Q: How can a binder grip a patch of beta strands, bordered by helix and loops, where greasy side chains lie among polar and charged ones? The target is NapD, the periplasmic nitrate reductase chaperone from Verrucomicrobiaceae, possibly just one domain of it.

Target: MPISGLVITLAEDCRLAQEAVTALAARPEIMMGARQQRWLPVAVDGRDQTHSREVHDWIGLQPGVTFVDVTSVSFEIDSPLSAEVGHT

Starting nanobody, numbered sequentially rather than by an antibody scheme: QVQLVETGGGLVQAGGSLRLSCAASGNTSSILRMGWYRQAPGKQRELVAAINIEGETKYADSVQGRFTISRDNAKNAVYLQMNSLTPEDTAVYFCNALAPSDDPDEDFVDYWGQGTQVTVSS

In silico complex, binder last:
């Protein structure tokens, strides 16, 4: 299944933005790239197209997420299982 | 690089309508989202409306139901239809595009137009 990239635009409220990042990091389907300002690149690798769409929609419902945009831009992706080690 | 050119600003009476246009040129196939921001004197620039490549839209609460954003992908242009205008809509309106960056150290960049003045008289 092809993996599409998303660009998450985070809320200006730093607390809400941090809560959104934490929530997204808890989903194994979501691979996060390096945040740039308020933009957070992610990739969604669901079981199938329906599951990936559900994850996409769930992302948009997070209070700290202002926009979700589809992109074909290649970006470096942090593994969800190794992300905590790479940031200490 | 993307260049944005706004047209359609001007003076209009309260209750009137105005249509803004923004044409994009350059590396337009990479644009992820286009939209309109506005800045009134003494205020911060604020989002008015945006539309992404999937056609999803977002509006500021203050313009919901009065303004409509639309996109012509073949012309790489977005339009803002502004109805039921009030003096509080008076501002410089800026076209904006979110796109991948040409800088290898950056993933994304905002592009901005020069701005077009909209003045709503009471």

A: It has to cover the greasy groups while leaving the polar ones with partners. Every structure and effect here is a computed prediction, untested by experiment. Each mutant is compared with the parent, the best design up to that point.

Q: Is binding better after I53D in the binder's CDR2?

A: No, it is predicted to be far worse. I53 only grazes the target's V70, and with aspartate no reliable complex emerges. So light a contact doesn't explain the loss, though a charge may be unwelcome beside valine.

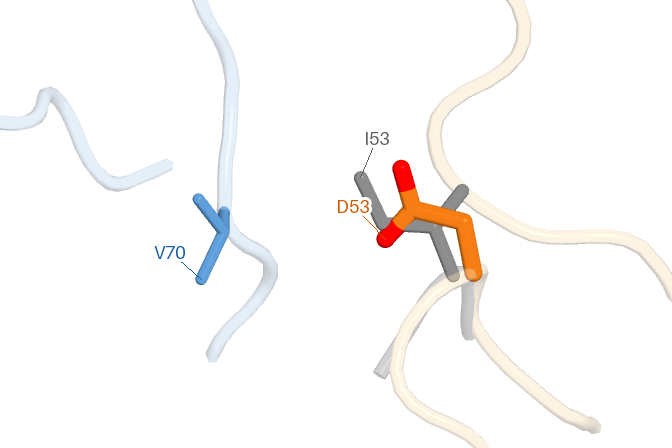
I53D is overlaid on the parent's pose near V70, with the old side chain gray, the new one orange and the target blue. Here and below, any dashes link polar atoms that lie close in one sampled model; only those that persist from model to model count as bonds in the text.

Q: After A50I, also in CDR2, how well does the nanobody bind?

A: Probably much less well. A50 rests against the target's F67, and the mutant has no dependable pose. A branched side chain may not fit where a methyl group does.

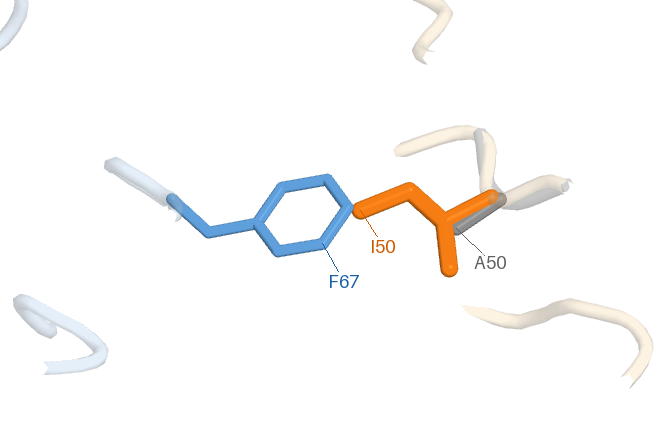
A50I is superimposed on the parent's pose beside the target's F67.

Q: If I introduce E54I in CDR2 and V109F in CDR3, does binding go down?

A: No, it goes up in the prediction, and this becomes the parent. Position 54 still lies against the target's V70, plausibly a better match for isoleucine, while 109 still just brushes the target's W39. The binder's E56 gains a hydrogen bond to the target's H56 but nears the like-charged D57. Neither replacement can be credited alone.

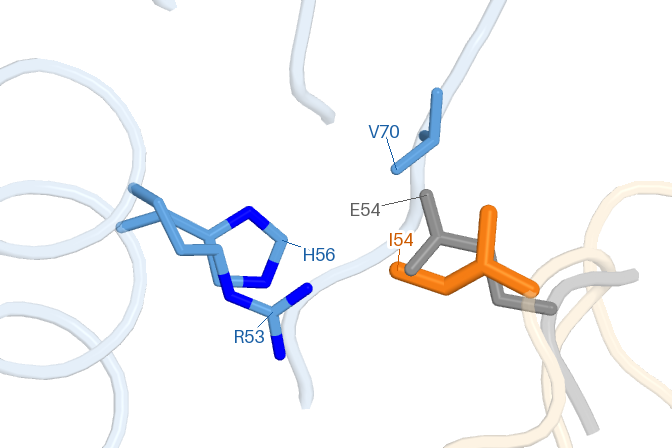
E54I is shown with the target's R53, H56 and V70.

Q: Does N52F in CDR2 make the binder stick better?

A: No, it makes predicted binding much worse. N52 hydrogen-bonds to the backbone of the target's V68. A phenyl ring cannot, and its bulk may also help explain why the mutant finds no convincing placement.

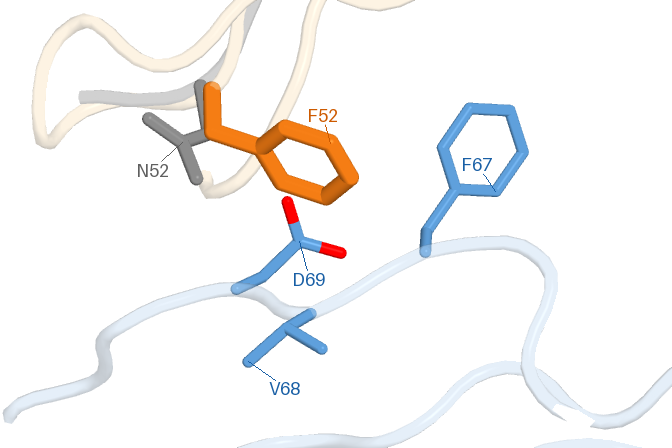
N52F is laid over the parent's pose, alongside the target's F67, V68 and D69.

Q: Might a mutant with E56R in CDR2 and D105Y in CDR3 bind more poorly?

A: Yes, poorer binding is expected. Arginine forms a salt bridge with the target's D57 but gives up glutamate's salt bridge to R53 and hydrogen bond to H56. The binder's I53 and K58 also lose packing on the target's V70 and T66. Position 105 makes no lasting contact either way, so the charge reversal is the likelier cause, though it isn't isolated.

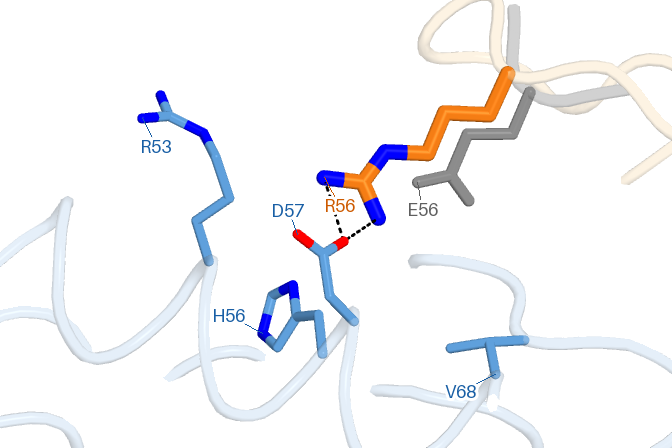
E56R appears among the target's R53, H56, D57 and V68.

Q: Is binding better after K58L in CDR2?

A: No, it is modelled as far worse, with no trustworthy pose. K58 lies along the target's T66 and F67 and hydrogen-bonds to the T66 backbone. Leucine keeps the grease but lacks the amino group, which probably matters.

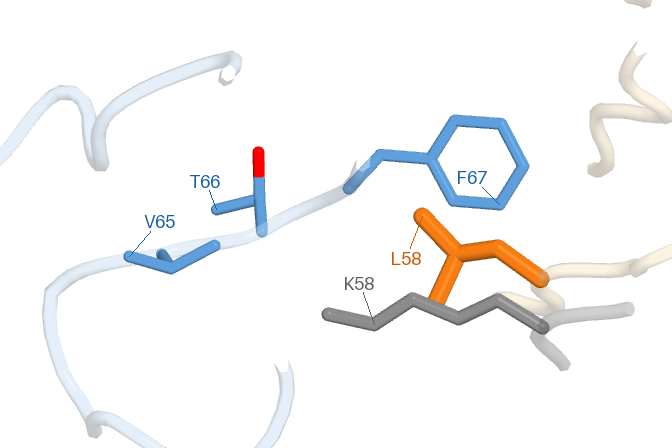
K58L is shown by the target's V65, T66 and F67.

Q: After L98F in CDR3, how well does it bind?

A: Probably better than before, so it is the new parent. Leucine touches the target's W39, while phenylalanine also reaches V7 and D69. The broader ring seems to outweigh the lost contacts: the binder's K58 and D110 stop packing on the target's T66 and W39, and F108 drops its backbone bond to Q36.

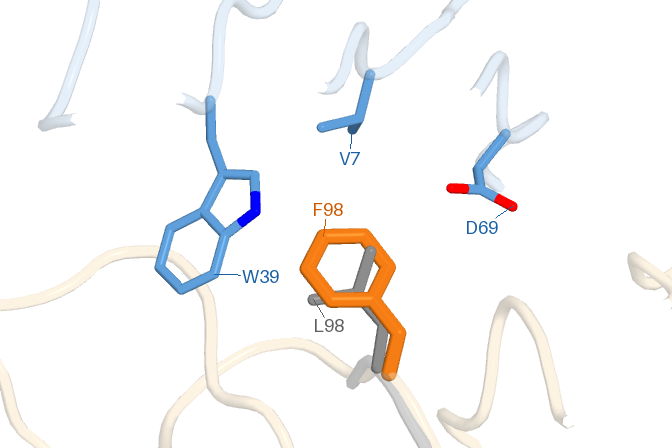
L98F faces the target's V7, W39 and D69.

Q: If I introduce A50I into this parent, does binding go down?

A: Yes, the prediction drops. Isoleucine keeps alanine's contact with the target's F67, but the binder's framework L47 loses hold of that ring. The binder's N52 gains packing on F67 and D69, and L32 on V7. The extra bulk seems to shift the fit unprofitably.

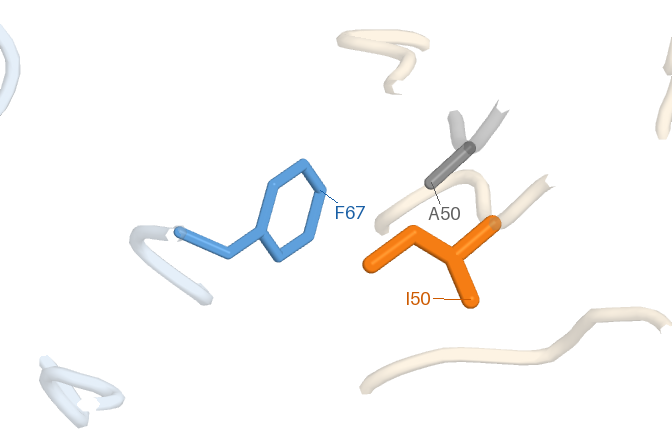
A50I sits next to the target's F67.

Q: Does F98G help the binder stick?

A: No, computed binding is far worse, and no credible complex forms. Glycine removes the ring covering the target's V7, W39 and D69, presumably leaving a hollow.

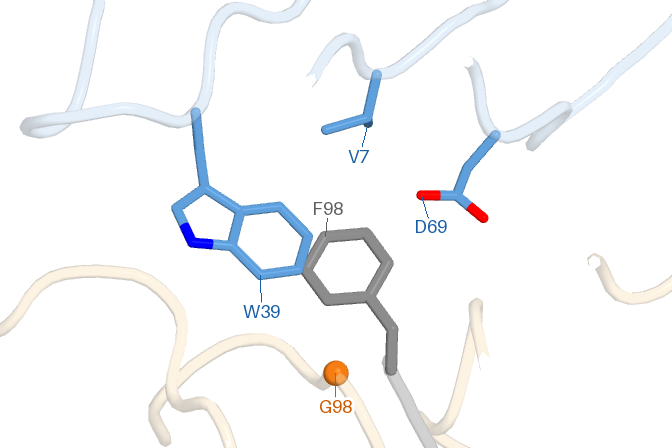
F98G is drawn with the target's V7, W39 and D69.

Q: Might the CDR3 mutant D107L bind more poorly?

A: No, binding should be similar, so the parent stays. Position 107 hydrogen-bonds to the target's Q36 through its own backbone, which leucine does equally well.

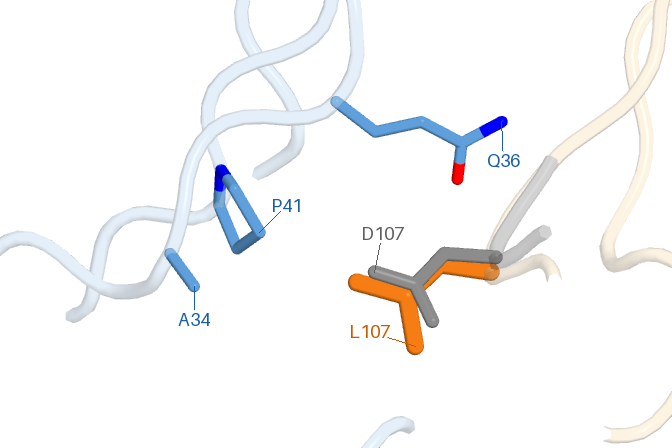
D107L is shown near the target's A34, Q36 and P41.

Q: Is binding better after D105E?

A: Not better; it is predicted to be about unchanged, and the parent stands. In this parent, D105 has a backbone hydrogen bond to the target's Q36. Glutamate holds no persistent contact, so that bond appears dispensable.

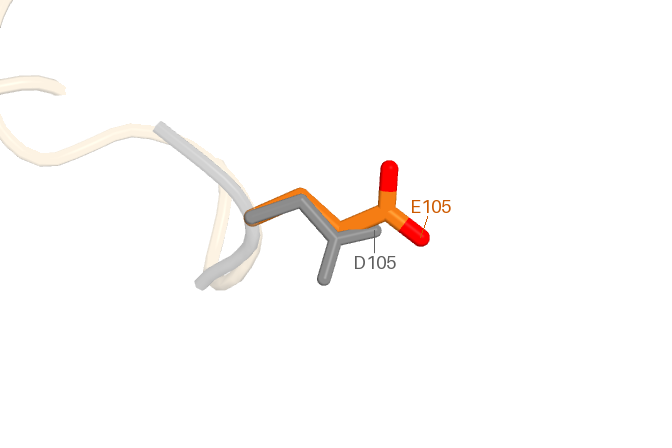
D105E is shown with no target residue near enough to draw.

Q: After P100E in CDR3, how well does it bind?

A: Probably better, and it takes over as parent. Proline has no stable contact in the outgoing parent. Glutamate hydrogen-bonds to the target's T71 and S72, including the S72 backbone, and leans on V73, so a carboxylate seems to suit this hydroxyl-bearing loop. The binder's D107 now touches V73, while F108 reaches T71 and regains its backbone bond to Q36.

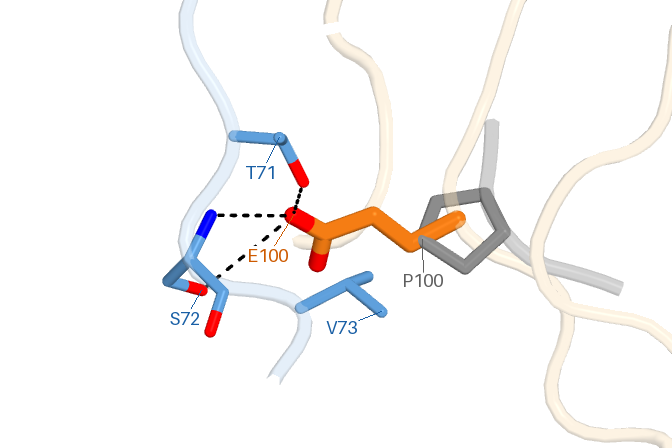
P100E is shown beside the target's T71, S72 and V73.

Q: If I introduce D105G and D107L together, does binding go down?

A: No, it holds about steady in the model, and neither is kept. Position 105 stays clear of the target. L107 retains its bond to the target's Q36 and contact with V73, and adds P41. That gain may be offset as the binder's I54 leaves V70, and E56 and E100 lose hydrogen bonds to H56 and the S72 side chain.

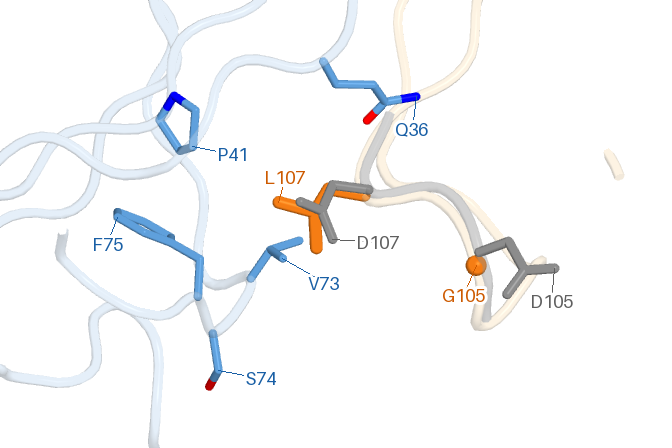
D107L and D105G appear with the target's Q36, P41, V73, S74 and F75.

Q: Do E56D and F98E together make it stick better?

A: No, they make predicted binding far worse, leaving no reliable pose. The shorter aspartate may not reach the target's R53 and H56, and glutamate puts a charge against V7, W39 and the acidic D69. Either could be responsible.

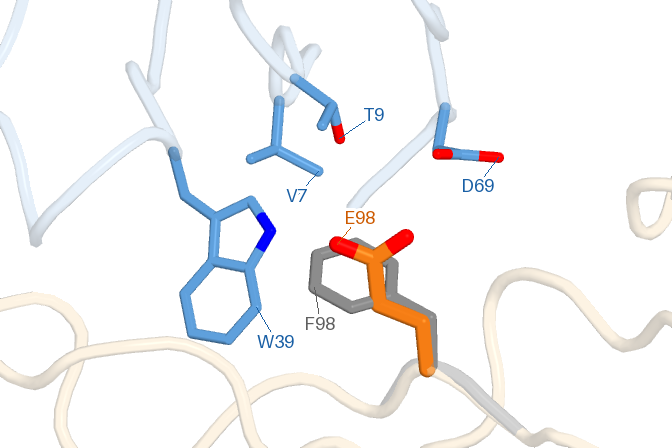
F98E is overlaid on the parent's pose by the target's V7, T9, W39 and D69.

Q: Might F98Y be expected to bind more poorly?

A: Yes, much poorer binding is expected. Tyrosine touches the same V7, W39 and D69 on the target, while the binder's D107 and F108 slip off V73 and T71. These contacts hardly explain so large a drop; perhaps the hydroxyl is buried without a partner.

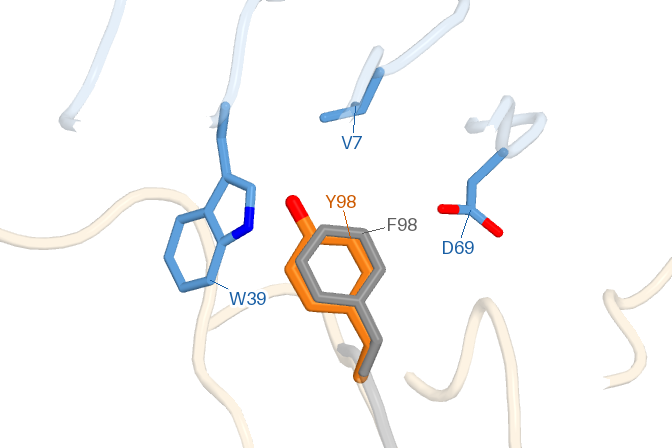
F98Y is shown against the target's V7, W39 and D69.

Q: Is binding better after D105G alone?

A: Not better; the prediction is roughly unchanged, so the parent remains. Neither residue at 105 reliably meets the target. The binder's D107 loses the target's V73, and F108 loses T71 and V73, at little apparent cost.

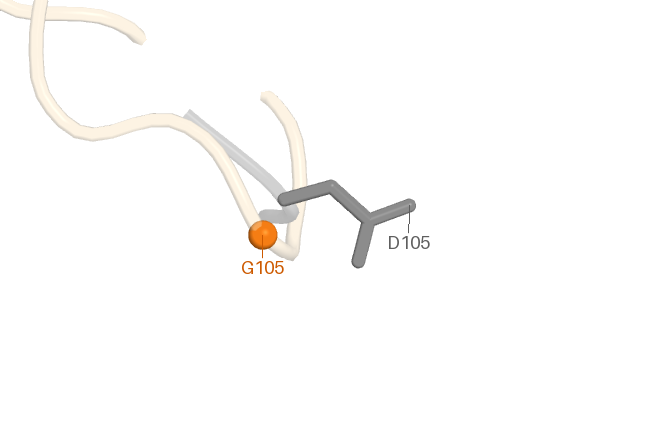
D105G is shown with no target residue within drawing range.

Q: Which design comes out best overall?

A: The one carrying E54I, V109F, L98F and P100E. It has a confidently modelled interface and is predicted to bind far better than the starting nanobody.

Final sequence: QVQLVETGGGLVQAGGSLRLSCAASGNTSSILRMGWYRQAPGKQRELVAAINIIGETKYADSVQGRFTISRDNAKNAVYLQMNSLTPEDTAVYFCNAFAESDDPDEDFFDYWGQGTQVTVSS

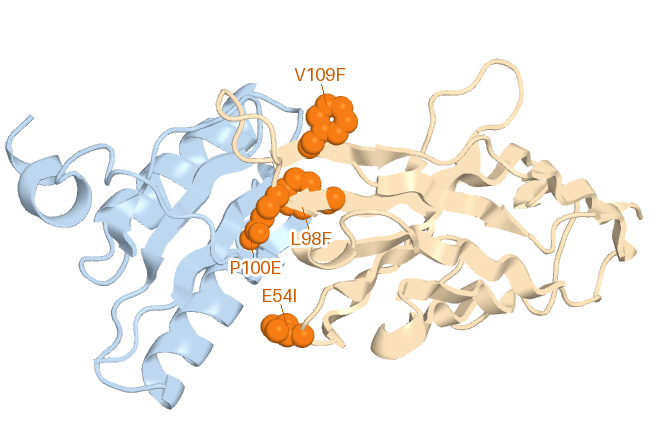
The final complex shows the target in pale blue and the binder in pale orange, with side chains that differ from the start as orange spheres.

Q: What does this target want from a binder?

A: The predictions favor phenylalanine at binder position 98, covering the target's V7 and W39 together with F108, and glutamate at 100 for the target's T71 and S72. In CDR2 they favor a small residue at 50 against the target's F67, with N52 and K58 bonding to the backbone of V68 and T66.

With less certainty, they favor isoleucine at 54 by the target's V70, and glutamate at 56 facing R53 and H56. The binder's R33 pairs with the target's D69, though it is never varied, and positions 105 and 107 look tolerant.

The predictions argue against bulk at 50, aspartate at 53, greasy replacements at 52 or 58, and glycine, tyrosine or probably a charge at 98.